The target was a DUF6881 domain-containing protein from Chitinophaga: MEYLKISWLHRFEDQPIFLYSEIDNQRFENRKIEIYEDGSFGIANCNFHFGGTALSDLVMPEIADISGDKQFFPELITQAEFELIWNQYYYFLS

The starting binder was a nanobody, numbered here sequentially along its chain: QVQLVESGGGLVQAEGSLRLSCLVSGDVIYLSSMGWYRQAPGKQREFVARIIGKFSIRYADSVRGRFTISKDNSKKTLYLQMGSLQPEDTAVYYCRLLDDDSYWGQGTQVTVSS

The two are predicted to dock like this:
Amino acid sequence: MEYLKISWLHRFEDQPIFLYSEIDNQRFENRKIEIYEDGSFGIANCNFHFGGTALSDLVMPEIADISGDKQFFPELITQAEFELIWNQYYYFLS
Amino acid sequence: QVQLVESGGGLVQAEGSLRLSCLVSGDVIYLSSMGWYRQAPGKQREFVARIIGKFSIRYADSVRGRFTISKDNSKKTLYLQMGSLQPEDTAVYYCRLLDDDSYWGQGTQVTVSS
């Protein structure tokens, strides 16, 4: 598994500012977190989705391809960082 | 200047299919992020589907599994393939380009009869 955080620089209130992805060896999303400027959020996995967030069926591009668009700032993160954020939001819903 | 023109709308029977197109013209080098929205009579405009960059696609729950969004940067065109259409899908459909500013098309009418 690879863990990716994409910061999206924009001025739209209705679009996420942070997108977190857990990505398998074929670079498909296994889990996803979207965070908005106002603190609202969405999360998804294969069995569950909330907040209008859903897994993309796209193959996740390499970081260099993502950062080719100046609006996006991708970075690798640790599994521990991803799990902390995921568990915070997932348990909030239960 | 940037202009978005939707096409492909019309009258279709329930369970039918339509394909919407949105042609982007003007000073746009690259279609980064785009989406479809719709507005039914007497309702607020609602989200339908969105592509963010090259890495994320999202659908509204009401259309998941029935609609497919795609884009073709070489043709500067966004598509919405709509299947299993129901009367509640009747609306004006708008395309949106998320660039430095948000750009909207004029809309195309979709009417689904029972």

The target's site combined nonpolar residues from strands (Ile6, Trp8, Phe72), a loop (Met60, Pro61) and a helix (Ile66) with polar Lys32, Glu34 and Tyr36 and a loop bearing Phe12, Asp14 and Gln15. The binder approached mainly through CDR2, supported by CDR1 and CDR3.

All structures and binding changes described here were computed, not observed. Each round edited the parent sequence, the best binder so far, and was compared with it; edits were carried forward only where stated.

## Round 1

With aspartate in place of Tyr30, serine in place of Phe55 and methionine in place of Leu98, predicted affinity was far lower. The binder's Phe55 had packed against target Ile6, Met60, Pro61, Ile66 and Phe72; serine retained only the Met60 packing. Asp30 also brought like charge near target Asp69. Either could have been costly.

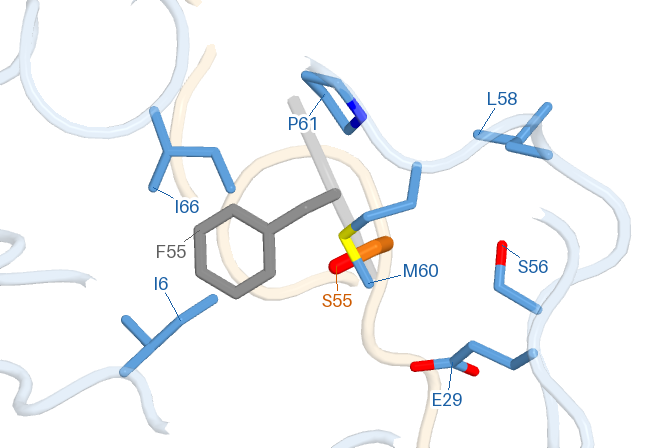
Serine in place of binder Phe55, with the old side chain gray, the new orange, and target residues including Ile6, Met60 and Ile66 blue. In every panel, a dashed line is a polar contact in that particular model; the description keeps to bonds found in a majority of the models.

## Round 2

Tyrosine in place of Phe55, serine in place of Ile57 and isoleucine in place of Asp101 left predicted affinity essentially unchanged. Tyrosine preserved the ring's nonpolar contacts. Binder Ser57 added hydrogen bonds to target Ser56 and Asp57, perhaps worth little because water competes for such partners.

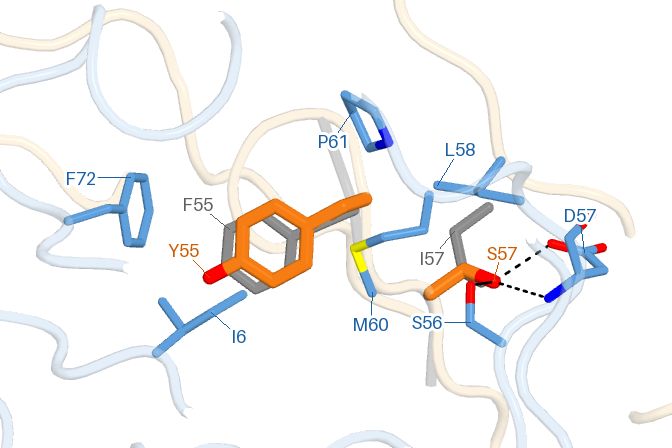
Binder Tyr55 and Ser57 with target Ile6, Ser56, Asp57 and Met60.

## Round 3

Phenylalanine in place of Leu31 and threonine in place of Arg58 were predicted to boost binding, and both entered the parent sequence. Threonine exchanged arginine's hydrogen bonds to target Tyr36 and Gly52 for packing on Ala54, while binder Phe31 made no lasting contact. The benefit may have been indirect: binder Tyr30 now met target Gln71, and framework Arg64 paired with target Asp57.

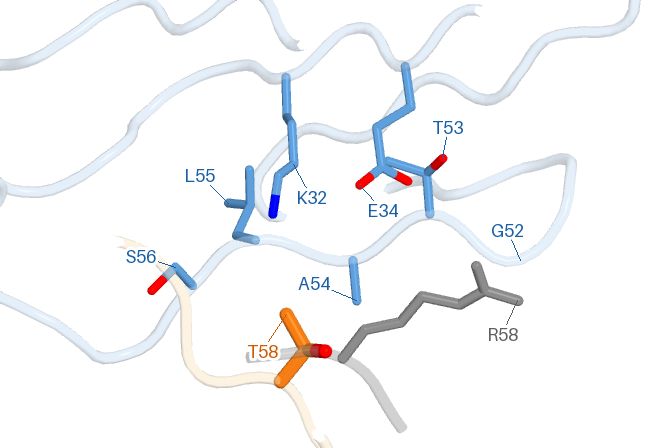
Threonine in place of binder Arg58, near target Gly52 and Ala54.

## Round 4

Predicted affinity decreased with serine in place of Tyr30 and leucine in place of Phe55. Leucine kept target Ile6, Ile66 and Phe72 but released Met60 and Pro61, and serine replaced packing on target Gln71 with a hydrogen bond. Binder Ser56 also lost its bond to target Lys32. In this setting, the smaller pair probably covered the site less well.

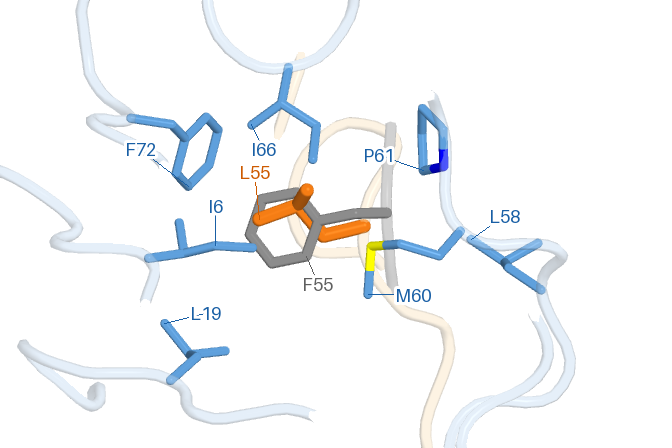
Leucine in place of binder Phe55, among target Ile6, Ile66 and Phe72.

## Round 5

Phenylalanine in place of Ser56, asparagine in place of Ile57 and tyrosine in place of Ser102 were predicted to impair binding severely. The new ring at 56 touched target Ile6, Leu19 and Met60, and Tyr102 bonded to target Asp14. However, the hydrogen bond to target Lys32 and the Arg64 salt bridge disappeared, suggesting that added bulk unsettled CDR2.

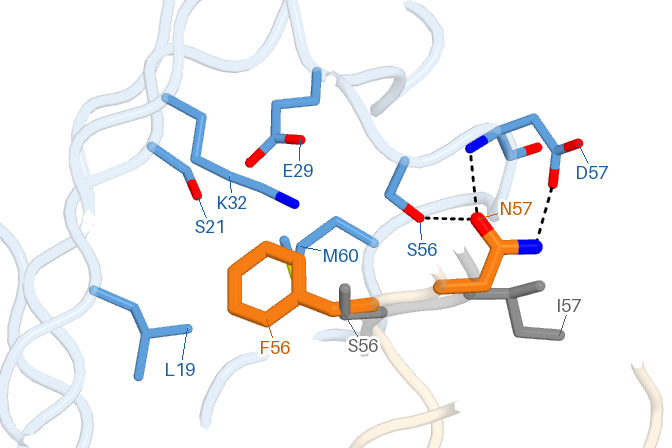
Binder Phe56 and Asn57 with target Leu19, Lys32 and Asp57.

## Round 6

The variant with isoleucine in place of Ser33 and valine in place of Ser102 was far inferior by the predicted score. The new residues still packed on target Trp8 and Phe12, respectively, so the contacts did not explain the loss. Branched side chains may have fitted poorly.

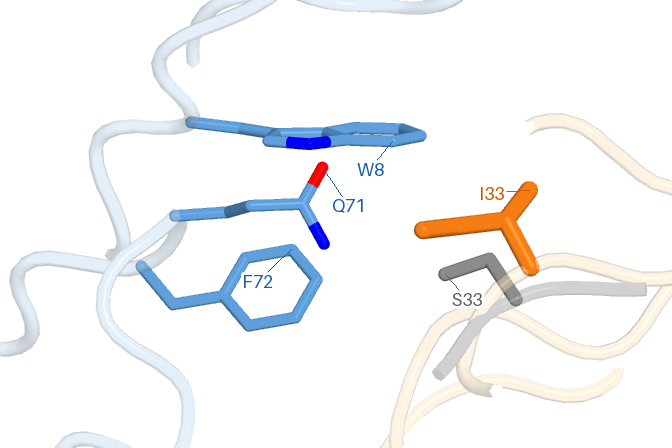
Isoleucine in place of binder Ser33, beside target Trp8.

## Round 7

Valine in place of Gly53, tryptophan in place of Phe55 and methionine in place of Asp99 sharply lowered predicted affinity. Tryptophan reached target Leu19 but lost Ile66 and Phe72, the latter now touched by binder Val53. Met99 only grazed the target. Enlarging neighbouring CDR2 residues plausibly crowded the loop.

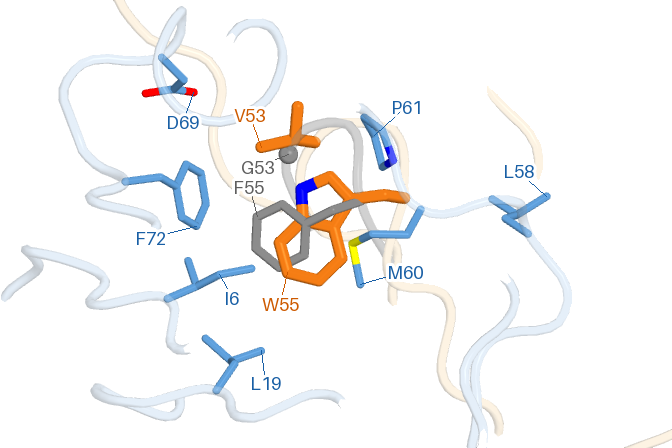
Binder Trp55 and Val53 with target Leu19, Met60 and Phe72.

## Round 8

Methionine in place of Phe55 and asparagine in place of Tyr59 were predicted to diminish binding. Methionine retained all of the ring's partners, though a flexible chain pays more to become ordered. Asn59 made no stable contact, and binder Thr58 and Arg64 lost target Ala54 and Asp57, offering another explanation.

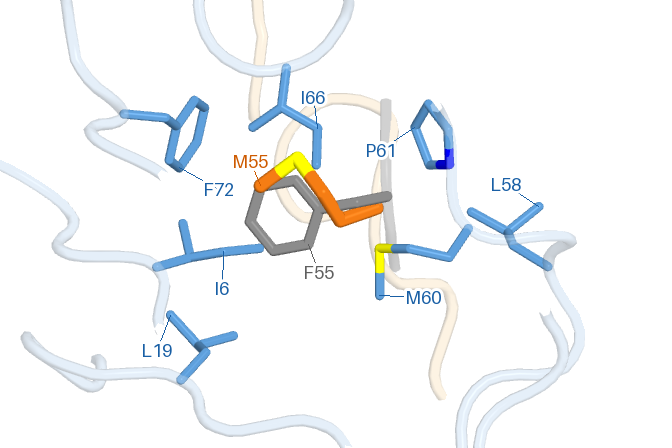
Methionine in place of binder Phe55, among target Ile6, Met60 and Phe72.

## Round 9

With lysine in place of Tyr59, tyrosine in place of Leu98 and threonine in place of Ser102, predicted affinity held level. Lysine formed a salt bridge with target Asp57, and tyrosine kept leucine's packing on target Trp8, Phe12 and Gln15. Reduced contact at binder positions 58 and 102 may have offset any gain.

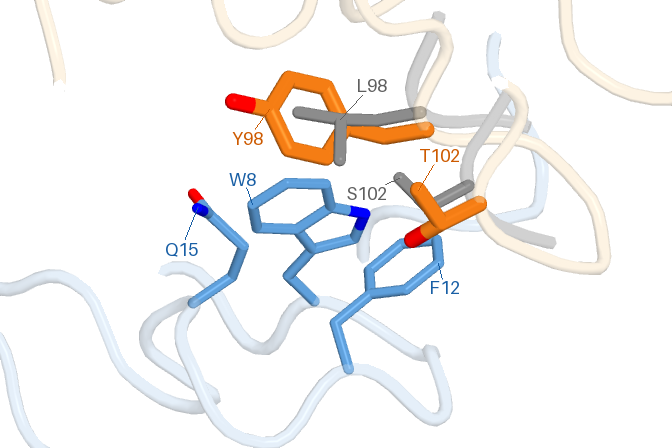
Binder Tyr98 and Thr102 with target Trp8, Phe12 and Gln15.

## Round 10

Predicted affinity increased with leucine in place of Phe55, lysine in place of Thr58 and glutamate in place of Asp100, which together became part of the parent sequence. The pose shifted. Leu55 gave up target Met60 but gained a backbone hydrogen bond to Lys32, Lys58 bonded to target Tyr36, and Glu100 merely brushed target Phe12.

Binder Phe31 now packed on target Pro61, Asp65 and Ile66, although binder Tyr30 and Ser32 lost their contacts. Since Leu55 had accompanied a predicted loss in round 4, its value apparently depended on its companions and the pose.

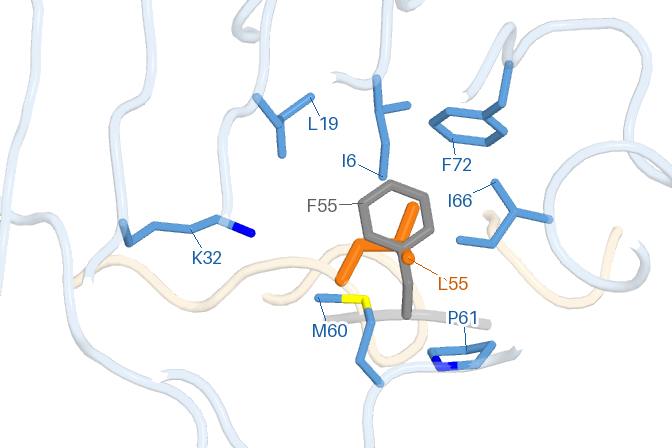
Leucine in place of binder Phe55, with target Ile6, Lys32 and Ile66.

## Round 11

Glutamate in place of Arg50, arginine in place of Leu98 and glutamate in place of Asp99 made predicted affinity much lower. The reversal at 50 removed a salt bridge to target Glu34 and a hydrogen bond to Tyr36. The pose moved, pulling binder Phe31 off its patch. New salt bridges, from binder Arg98 to target Asp14 and binder Lys58 to target Glu34, apparently could not compensate.

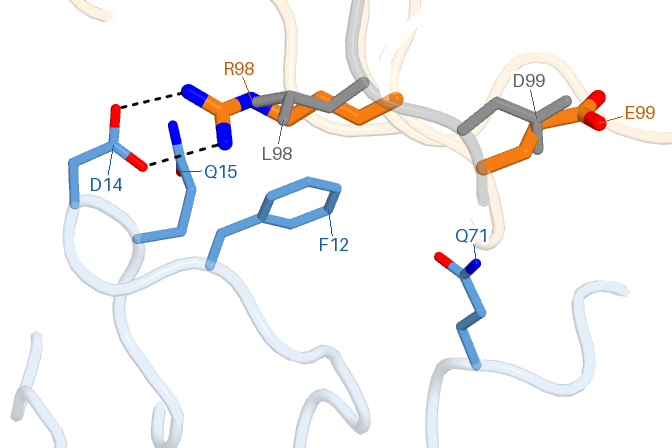
Binder Arg98 and Glu99 with target Phe12, Asp14 and Gln71.

## Round 12

Tryptophan in place of Arg96, tyrosine in place of Leu98 and valine in place of Asp101 were predicted to diminish binding greatly. No reliable pose emerged. Earlier variants had tolerated Tyr98 and a nonpolar residue at 101, so suspicion fell on losing Arg96's salt bridge to target Asp14.

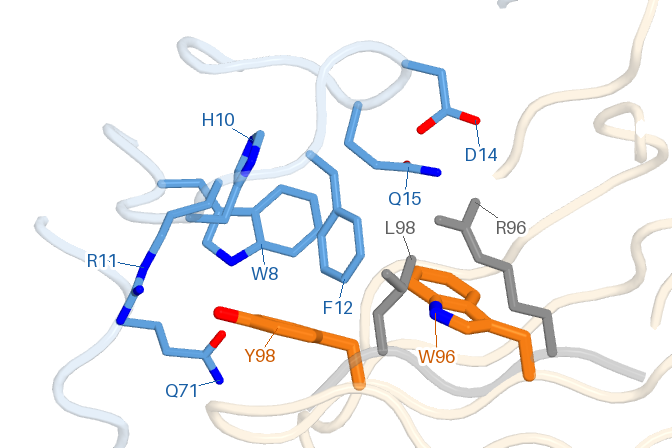
Binder Tyr98 and Trp96 with target Phe12, Asp14 and Gln15.

## Round 13

Leucine in place of Ile52 and threonine in place of Ser56 scarcely altered predicted affinity. Leucine kept target Trp8 and Phe72 but lost Pro16. Threonine preserved serine's hydrogen bond, by now to target Glu34, and added packing on Leu19. Both conserved the original chemistry.

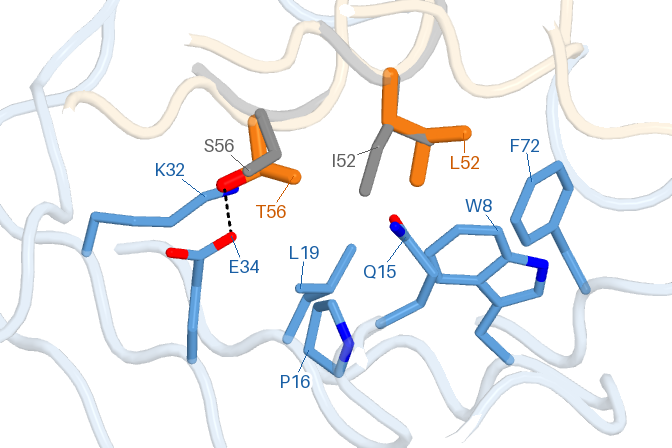
Binder Leu52 and Thr56 with target Trp8, Leu19 and Glu34.

## Round 14

With methionine in place of Phe31, glycine in place of Lys54 and aspartate in place of Ser102, the design was inferior by the predicted score. Methionine kept none of the ring's contacts, including target Pro61, Ile66 and Phe72, and glycine forfeited lysine's packing on target Leu58 and Pro61. These losses probably outweighed Asp102's closer contact with target Phe12.

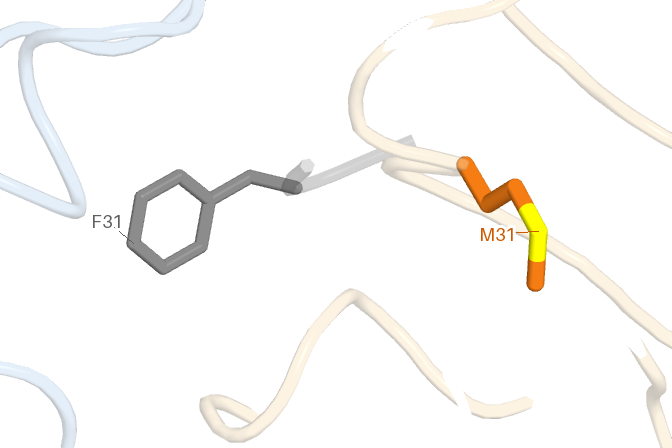
Methionine in place of binder Phe31, with the old binder overlaid on the new pose and no target residue near enough to draw.

## Round 15

Predicted affinity fell steeply with methionine in place of Ile52 and leucine in place of Ser56. The pose was too uncertain to assign contacts. Unlike threonine, leucine lacked a hydroxyl for target Glu34, a possible cause, though methionine may also have fitted poorly against target Trp8.

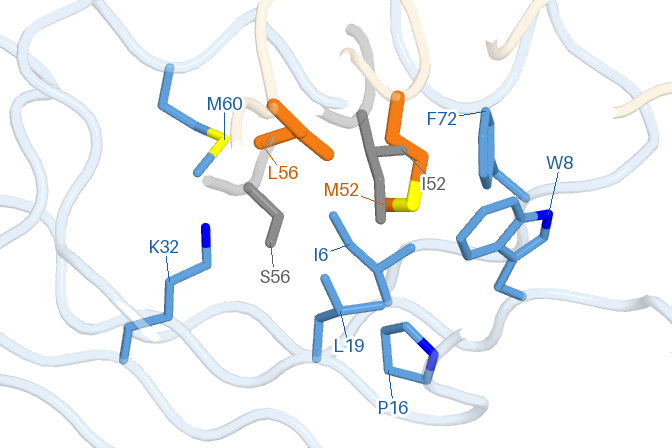
Binder Met52 and Leu56 with target Trp8, Leu19 and Phe72.

## Round 16

Lysine in place of Ile52 and tyrosine in place of Leu55 were predicted to impair binding heavily, and gave no trustworthy pose. Tyr55 had been tolerated in an earlier setting, making the likelier cause a charge where isoleucine had packed against nonpolar target Trp8, Pro16 and Phe72.

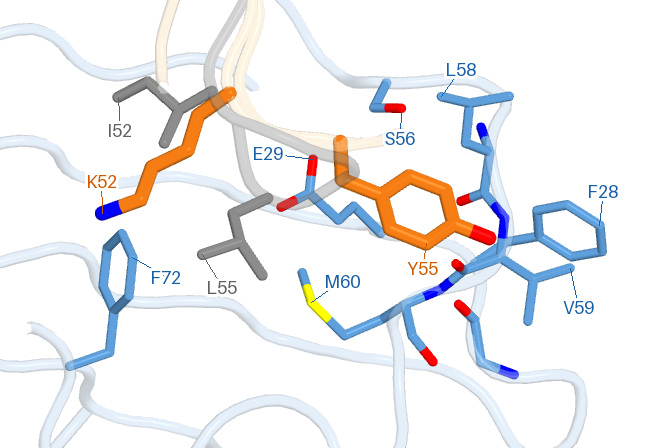
Binder Tyr55 and Lys52 overlaid on the earlier design's pose, with target Glu29, Met60 and Phe72.

## Round 17

For leucine in place of Ile29, valine in place of Leu55 and threonine in place of Ser102, predicted affinity was far lower. The shorter valine touched target Met60 but lost Pro61 and Phe72, and Leu29 left target Asp69. Binder Phe31 also lost packing, suggesting that CDR1 and CDR2 fitted this patch cooperatively.

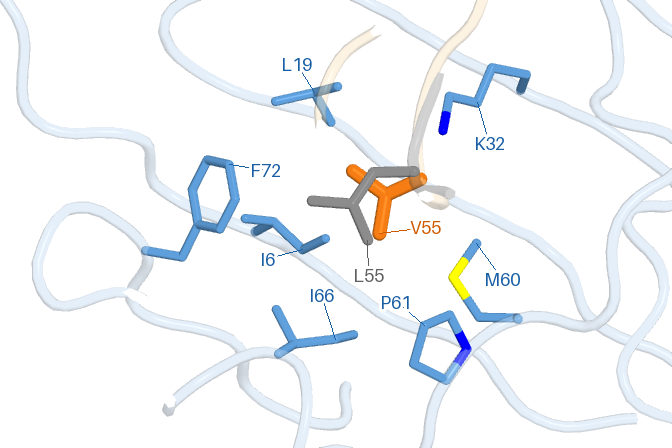
Valine in place of binder Leu55, with target Ile6, Met60 and Ile66.

## Round 18

Serine in place of Ile29, alanine in place of Ser32 and glutamate in place of Ser102 were predicted to improve binding, and were kept. Ser29 offered target Asp69 a hydrogen bond where isoleucine had only packed, a better match for a carboxylate. Ala32 made no steady contact and Glu102 only skimmed target Phe12, so Ser29 was the plausible, though unisolated, contributor.

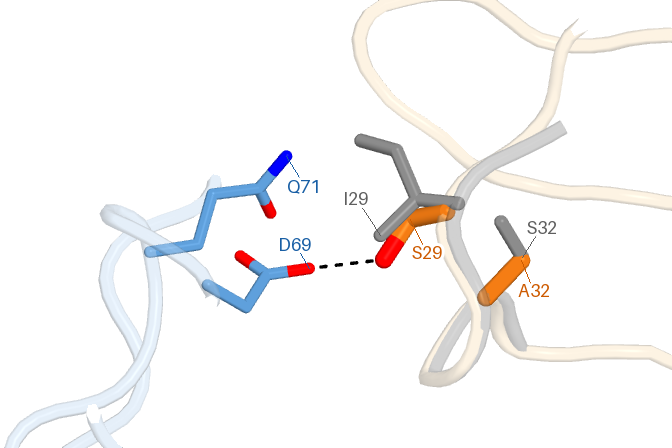
Binder Ser29 and Ala32 with target Asp69 and Gln71.

## What the target favored

The round 18 design was the best overall, with a confidently modelled interface and far higher predicted affinity than the start: QVQLVESGGGLVQAEGSLRLSCLVSGDVSYFASMGWYRQAPGKQREFVARIIGKLSIKYADSVRGRFTISKDNSKKTLYLQMGSLQPEDTAVYYCRLLDEDEYWGQGTQVTVSS

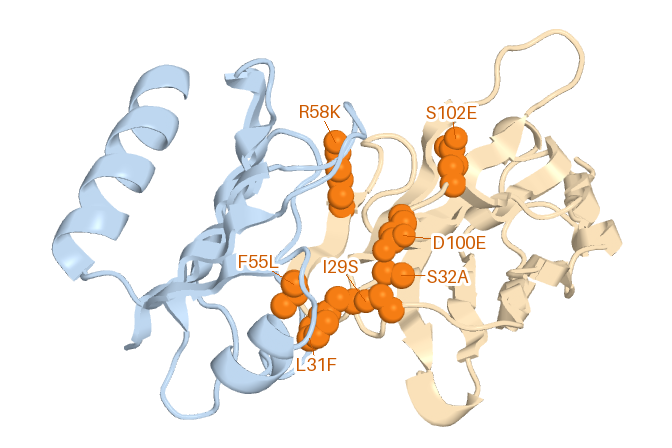
The final complex, with the target pale blue, the binder pale orange and side chains differing from the start as orange spheres.

The predictions favored nonpolar binder residues at the centre: isoleucine or leucine at 52 against target Trp8 and Phe72, and Leu55 with Phe31 over target Pro61, Ile66 and Phe72. Leu98 covered target Phe12 and Gln15.

Around that core they favored complementary polar groups: binder Arg50 and a small hydroxyl residue at 56 for target Glu34, Lys58 for target Tyr36, Arg96 for target Asp14, and Ser29 for target Asp69.

They disfavored variants with charge at binder position 52, large nonpolar residues at 56, serine, valine or tryptophan at 55, isoleucine at 33, or either Arg50 or Arg96 replaced. Because edits came in groups, these preferences remained inferences, but extra contacts seldom seemed to repay disturbing the core or its flanking polar pairs.